The target is Transcription factor E from a Thermoprotei archaeon.

Target sequence: MIDRREVLVQVGGLVLGEVAKMILELLLRRGEMTDEELSSELNMPVNDVRRVLHKLFEMQLVRYRRVRDPKVGWYSYFWRVTDERPEIVLEQRKRKVVEKLKELLRYETENSFFACPQCRARYTYSEALSSMFQCPACGSYLEEYDNSKRVRALRELIERLASLKIE

Starting minibinder sequence: MFIYSFIVSFLIPIIIAILKNNKGNKEGDEEIQAILQKLLDIVLEELERLSRKGPPTDEEFIEKLEQVEELFELEIKVYKRSK

A model of the two together, with the target as the first chain:
Amino acid sequence: MIDRREVLVQVGGLVLGEVAKMILELLLRRGEMTDEELSSELNMPVNDVRRVLHKLFEMQLVRYRRVRDPKVGWYSYFWRVTDERPEIVLEQRKRKVVEKLKELLRYETENSFFACPQCRARYTYSEALSSMFQCPACGSYLEEYDNSKRVRALRELIERLASLKIE
Amino acid sequence: MFIYSFIVSFLIPIIIAILKNNKGNKEGDEEIQAILQKLLDIVLEELERLSRKGPPTDEEFIEKLEQVEELFELEIKVYKRSK
């Protein structure tokens, strides 16, 4: 549904205005463009485009490479939308996965559980108390559930992922 | 959705086979990366369901934890071969 590139365009527009949004849209569509090409496509003075490009660069939404023209001796600057380095993206993904697993671990360690021996459904202490420690589906008395296997598996996986190096 | 969970178990061996039999290219590896990311998100949602509302089968819960690890290791493998 929401494309990261569309979010970048909207953030650029919200923070830096419509010109920034148009620059980001052009760069996403065309890949790389010089400030002169952007000036021509937007029908704007090149100095105005440069000012917005430098603000986008300070926000790390665009970056550039320099190419020296050997015939005339000056540099051309080719601008593009910032690509996050793949190792940074994977590190962010790792942190989100670990955070989710820690949330699950917290749920397992902060609750006591009961289970129906017939239906094998699991309930927290609060849920079991609300049903008078009887299974809502079949009426069997609930028994204490030992979640130590889940807790151990979660802790071990969290440790393994947190120590995993992405190079 | 339950059909998505079944699909995860089916697709993991296929992705492993593709990675073993092909050297890859940038465009194909980006598609594989996107698929792996979506499969991992599905497994994480299933883990939450199993933690809170599902039947208390430790074997299924542990299986999904193993899939989280396997899928993330596959994401790293695709990244390393596309460098």

Every structure and every change in binding described here is a computed prediction, not a measurement.

## Design 1: K38, P56 and F61

With the binder substitutions K38->E/P56->I/F61->Y, predicted affinity goes up. In the binder's loop, P56 rests against the target's R120 and Y145, whereas I56 makes a backbone hydrogen bond with target R150. On helix 3, Y61 keeps the old ring's contacts with target R150 and L154, while position 38 has no lasting contact before or after. Hydrogen bonds from binder L50 and S51 are lost, so the source of the gain is unclear. All three substitutions carry forward into the running best.

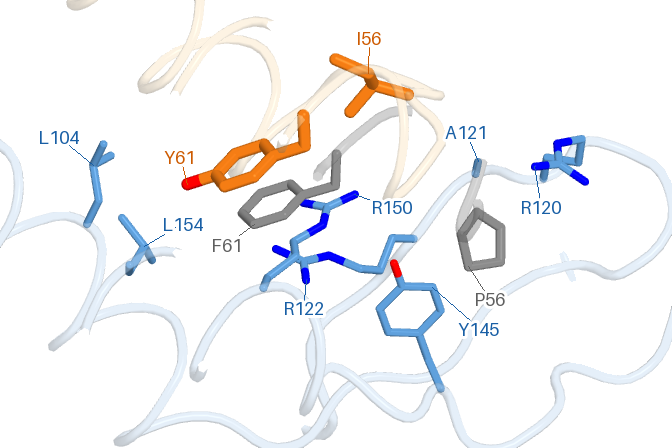
F61->Y and P56->I, with old side chains in gray, new ones in orange, and target residues including R120, Y145, R150 and L154 in blue. Dashes in these pictures mark polar contacts in a single prediction; the description keeps to bonds found in a majority of the models.

## Design 2: L44 and Y79

L44->F/Y79->F is worth a look, because it is predicted to impair binding. On helix 2, F44 reaches beyond target V97 to K100 and L101. On helix 3, F79 stays against target P86, E87 and L90 but lacks the hydroxyl that hydrogen-bonds to E87. That loss, or the bulk at 44, may outweigh the extra packing. Neither substitution is kept.

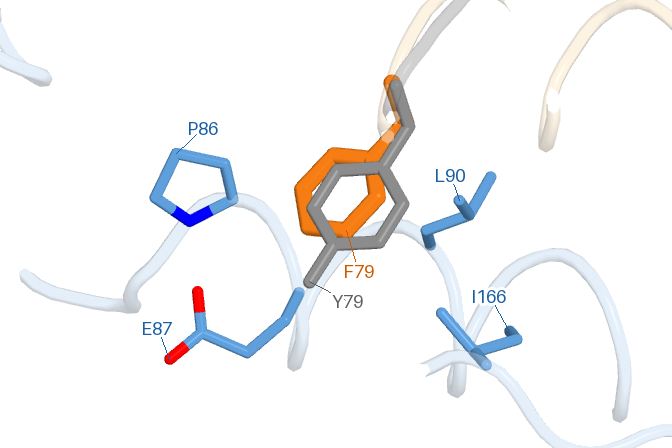
Y79->F beside target P86, E87, L90 and I166, with the old binder laid onto the new pose.

## Design 3: D58 and F72

The D58->E/F72->Y change seems to hurt predicted binding. E58 preserves the hydrogen bond to target Y145 and the salt bridge to R150. Farther along helix 3, Y72 hydrogen-bonds to the backbone of target L90 but leaves R93 and I166, and the binder shifts. A hydroxyl may be awkward in this largely nonpolar spot, though the longer acid could also contribute. Both are dropped.

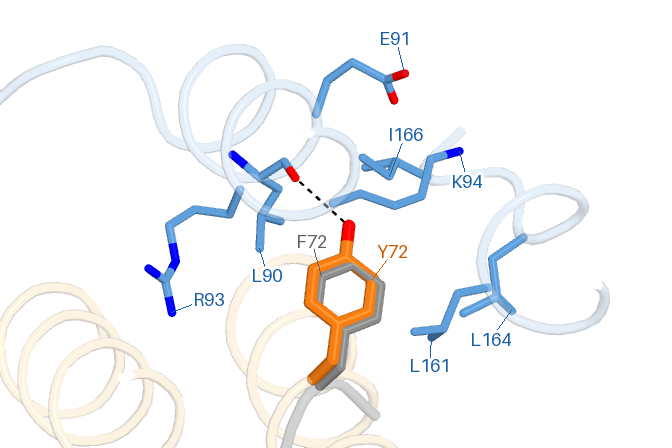
F72->Y among target L90, R93, K94, L164 and I166, with the old binder laid onto the new pose.

## Design 4: E48, L65 and E75

Predicted binding after E48->D/L65->A/E75->D deteriorates sharply. In the running best, E48 and E75 form salt bridges with target K100 and R93, and L65 nestles against target A153, L154 and L157. The variant cannot be placed reliably, so its contacts are unknown. Shortening all three side chains plausibly costs both reach and hydrophobic packing, and the running best stands.

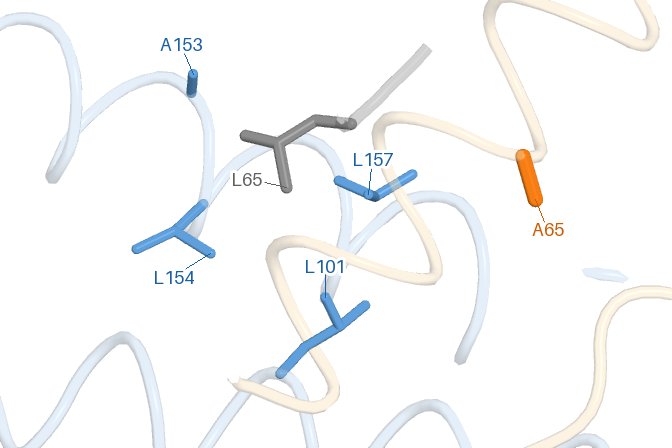
L65->A near target A153, L154 and L157, with the variant laid onto the earlier pose.

## Design 5: D58, V68 and F72

For D58->P/V68->F/F72->H, computed affinity shows a steep decline from the running best. No trustworthy bound arrangement emerges. Proline removes the acid that pairs with target R150, phenylalanine may crowd target L157, and histidine puts a more polar ring where F72 meets target L164 and I166. Any of these could be responsible, and none is retained.

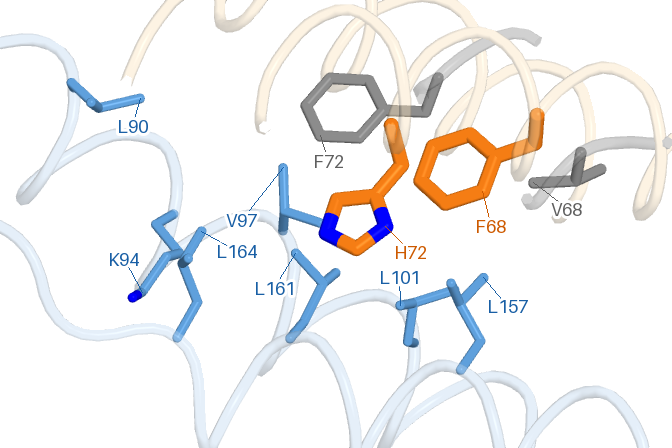
F72->H and V68->F with target residues including L90, K94, L157 and L164.

## Design 6: T57, V68 and E75

With T57->A/V68->I/E75->N, predicted affinity stays flat. A57 leaves target R120 and only grazes R150, while I68 sits against target L157 as valine does. N75 exchanges the salt bridge with target R93 for contact with L90, which suggests that this bridge is replaceable. The running best is unchanged.

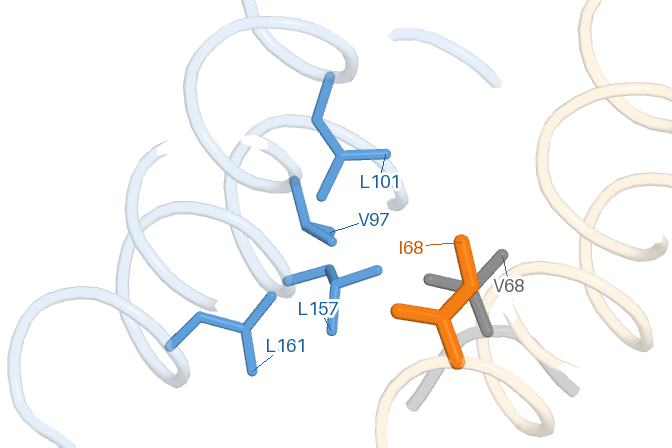
V68->I beside target V97, L101, L157 and L161.

## Design 7: D41, L47 and S51

D41->E/L47->G/S51->F deserves a look, because it weakens modelled binding. All three sit on helix 2. E41 still pairs with target R93, but G47 loses its hold on target L104, which F51 now contacts as the binder shifts. Glycine both removes a hydrophobic side chain and tends to loosen helices, making it a reasonable suspect. The set is discarded.

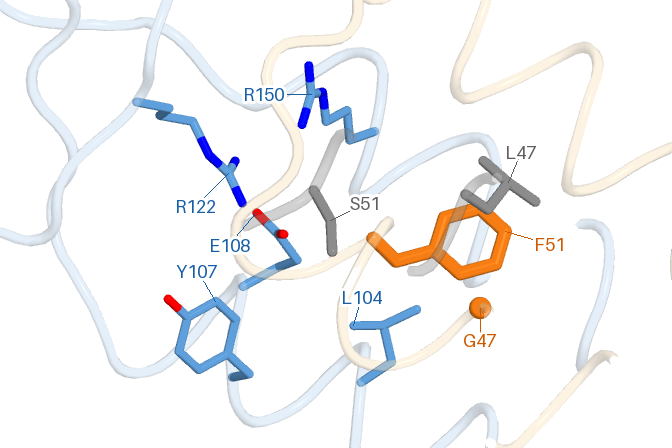
S51->F and L47->G near target L104, Y107, E108 and R122.

## Design 8: I56 and Y79

The I56->W/Y79->V change seems to do little to predicted binding. W56 loses the backbone hydrogen bond with target R150 and merely brushes the surface. V79 keeps target P86 and L90 but gives up E87, so the hydrogen bond also lost in design 2 appears dispensable, at least here. New contacts from binder F72 and E75 to target L90 may compensate. Neither substitution carries forward.

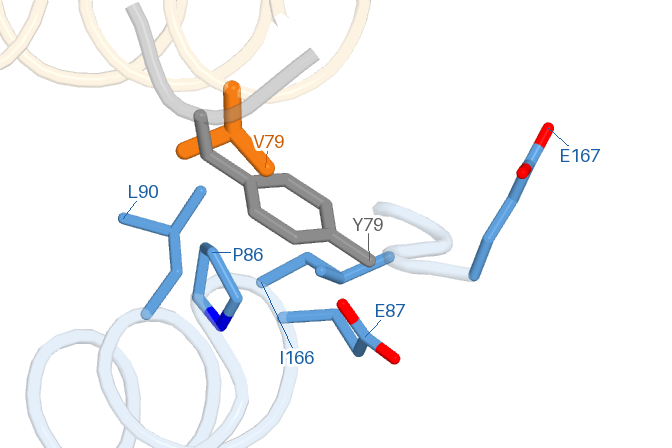
Y79->V beside target P86, E87, L90, I166 and E167.

## Design 9: E30, R52 and Y61

Predicted binding after E30->D/R52->M/Y61->L deteriorates greatly. D30 loses a salt bridge with target R63, while M52 still lies against target Y107. L61 touches target R150 but no longer L154, and the binder moves. A ring at 61 may span those residues better, although the lost bridge or the lost charge at 52 could matter too. The running best stays.

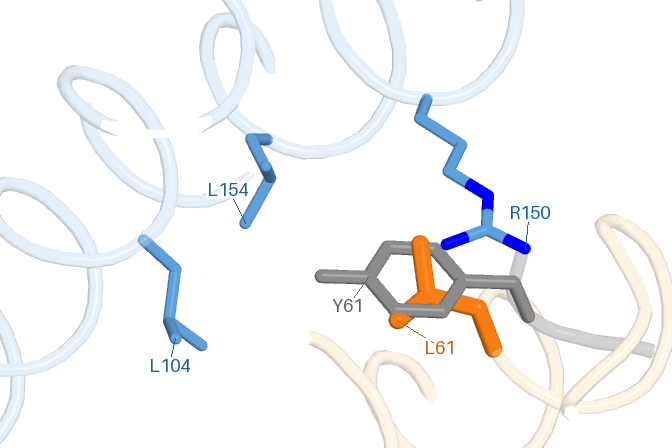
Y61->L with target L104, R150 and L154.

## Design 10: A34, P55 and F72

For A34->D/P55->D/F72->M, computed affinity shows no real departure from the running best. Position 34 remains out of steady contact, and 55 only skims the target. M72 keeps target K94 and trades R93, L164 and I166 for L90 and L161. A flexible nonpolar side chain can apparently find another fit in this patch. These substitutions are not adopted.

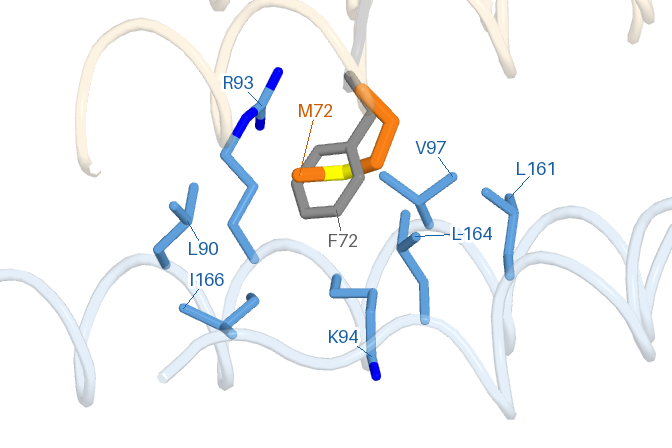
F72->M among target L90, R93, K94, L161, L164 and I166.

## Design 11: Y4, A34 and D58

With Y4->Q/A34->W/D58->F, predicted affinity goes down. Position 4 has no stable contact in either design, and W34 scarcely reaches target Y64. F58 lies against target K149 and R150 but cannot make aspartate's hydrogen bond to Y145 or its salt bridge to R150. Losing that polar anchor is the likeliest explanation, and the design is set aside.

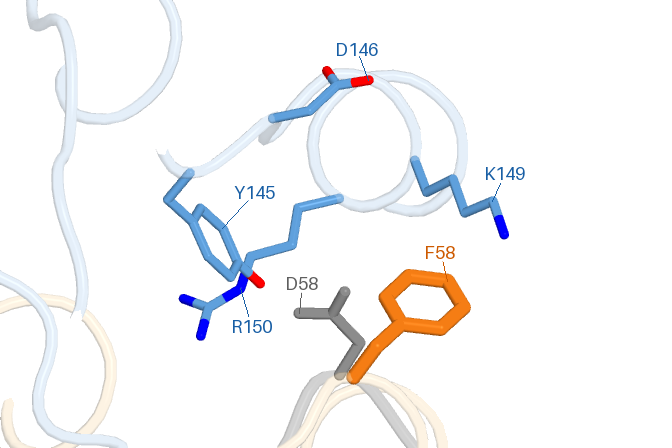
D58->F beside target Y145, D146, K149 and R150.

## Design 12: M1 and Q67

M1->S/Q67->N is worth a look, because it leaves predicted binding about where it is. Neither the binder's first residue nor position 67 on helix 3 engages the target steadily, before or after. That fits the neutral result, and the running best remains.

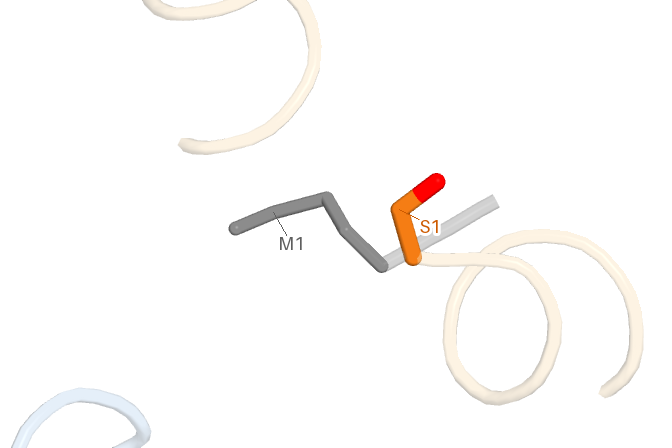
M1->S, with no target residue close enough to be drawn.

## Design 13: Q37, Y61 and V68

The Q37->D/Y61->D/V68->M change seems to hurt predicted binding badly. The original residues contact the target at R93, at R150 and L154, and at L157, respectively, but the variant has no dependable pose to compare. Replacing the ring at 61 with a short acid probably sacrifices packing, though the other substitutions may share the blame. All are dropped.

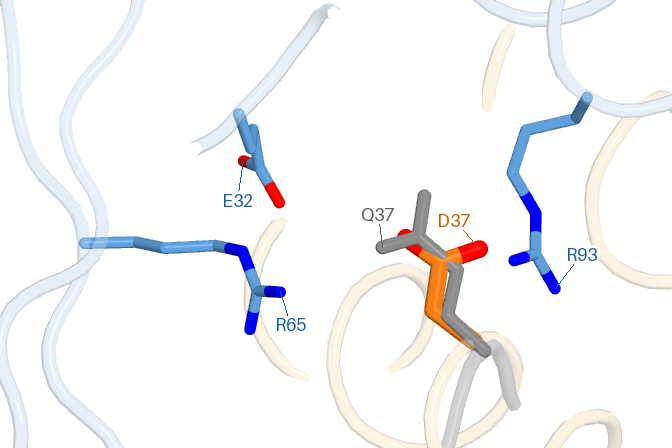
Q37->D near target E32, R65 and R93, with the variant laid onto the earlier pose.

## Design 14: L65 and I76

Modelled binding after L65->P/I76->V deteriorates severely, and the binder's placement becomes uncertain. Proline removes the leucine that meets target A153, L154 and L157, and it may distort helix 3 because it cannot donate a backbone hydrogen bond. Valine also trims the side chain facing target L164 and I166. Neither is kept.

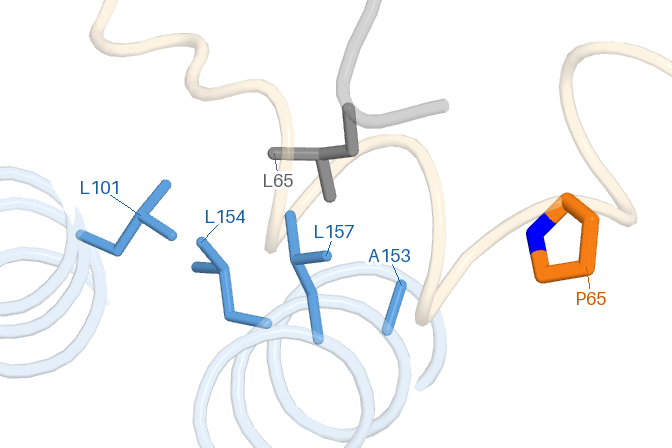
L65->P near target A153, L154 and L157, with the variant laid onto the earlier pose.

## Design 15: T57 and E75

For T57->S/E75->M, computed affinity shows an improvement over the running best. S57 leaves target R120 and just grazes R150, while M75 swaps the salt bridge with target R93 for packing against L90. Elsewhere, binder Y4 meets target P70, binder D41 pairs with target R65, and binder L50 regains its backbone hydrogen bond with target R150.

N75 reaches target L90 in design 6 with no overall gain, so methionine's greasier side chain may suit that leucine better, though neither design isolates it. Both substitutions join the running best.

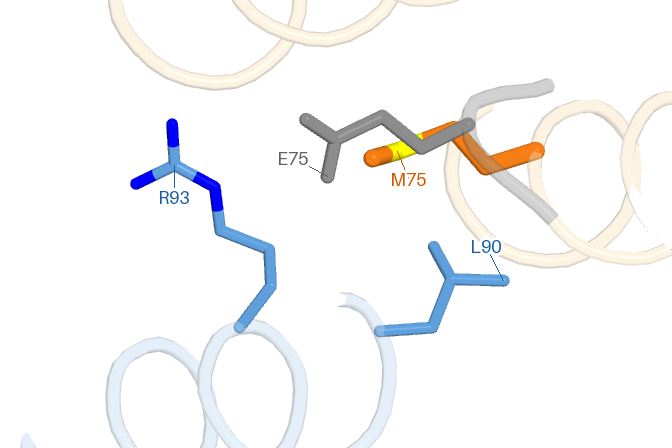
E75->M beside target L90 and R93.

## Design 16: G54 and I76

With G54->S/I76->S, predicted affinity falls. Loop position 54 makes only glancing contact either way. I76 sits against target L164 and I166, whereas the small, polar S76 loses both and hardly reaches L90. The missing hydrophobic contact probably explains the decline, although the loop may also prefer glycine's flexibility. The running best holds.

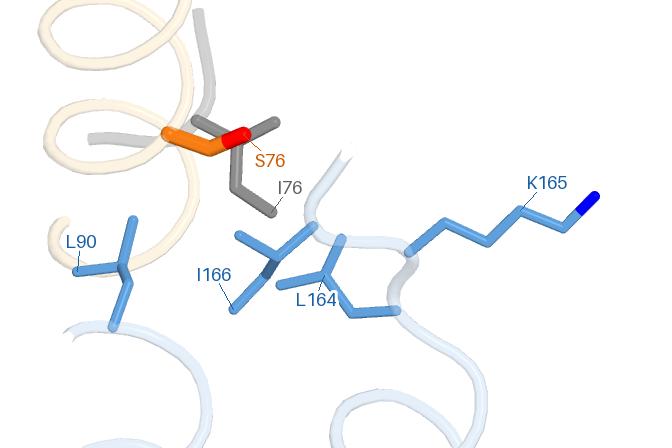
I76->S near target L90, L164, K165 and I166.

## Design 17: L40 and D41

L40->I/D41->E merits a look, because it hardly moves predicted binding. I40 keeps leucine's contact with target V97, and E41 switches its salt bridge from target R65 to K100. As the binder shifts, its E48 loses that same lysine and helix 1 finds new contacts. Gains and losses may cancel, and the pair is not carried forward.

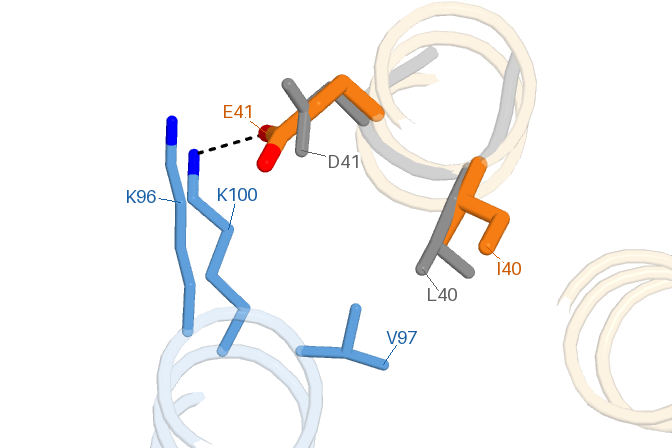
D41->E and L40->I beside target K96, V97 and K100, with the old binder laid onto the new pose.

## Design 18: S51 and I56

The S51->E/I56->F change seems to hurt predicted binding severely. In the running best, S51 makes a backbone hydrogen bond with target R122. I56 by now bonds backbone to backbone with target R120 and tucks against A121, R122 and Y145.

In the shifted variant, E51 pairs with target K100 but sits near the like-charged E103, and F56 is left with a backbone hydrogen bond to target R150. Coming away from the target's strand is a plausible cause. Neither substitution is kept.

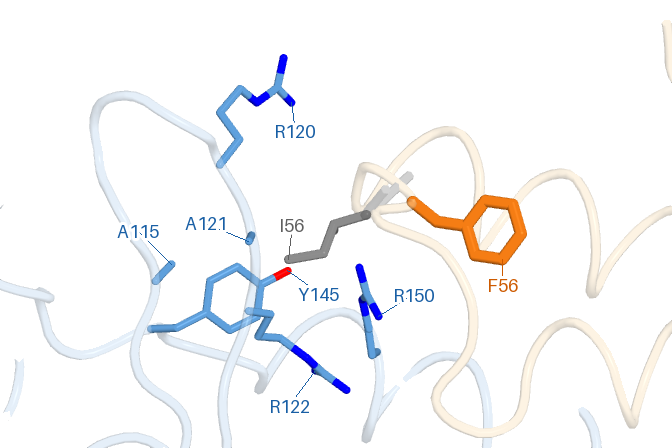
I56->F with target R120, A121, R122, Y145 and R150.

## What the target wants

The overall best is design 15, which carries K38->E/P56->I/T57->S/F61->Y/E75->M and is predicted to bind far better than the start.

Final sequence: MFIYSFIVSFLIPIIIAILKNNKGNKEGDEEIQAILQELLDIVLEELERLSRKGPISDEEYIEKLEQVEELFELMIKVYKRSK

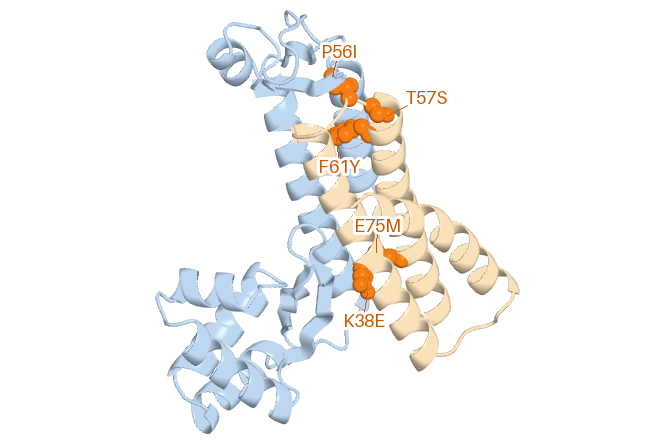
The whole final complex, with the target in pale blue, the binder in pale orange and side chains that differ from the start as orange spheres.

The predictions favor a largely hydrophobic face on binder helix 3, though substitutions come in groups, so each position's role is an inference. That face has an aromatic ring at 61 against target R150 and L154, leucine at 65 against target A153, L154 and L157, and valine or isoleucine at 68. It continues with phenylalanine or methionine at 72, methionine at 75 beside target L90, and isoleucine at 76 against target L164 and I166. Position 79 appears able to accept valine in place of tyrosine.

Around that face, the predictions favor binder L47 against target L104, an aspartate at 58 for target Y145 and R150, and binder S51 and I56 along the target's R120 to R122 strand. Acids at binder 41 and 48 complement the target's basic residues.

They disfavor designs that shrink the hydrophobic side chains at 47, 61, 65 or 76, put more polar rings at 72, remove the acid at 58, enlarge 51, or place glycine or proline within the contacting helices. Added bulk and extra contacts do not by themselves bring better predicted binding.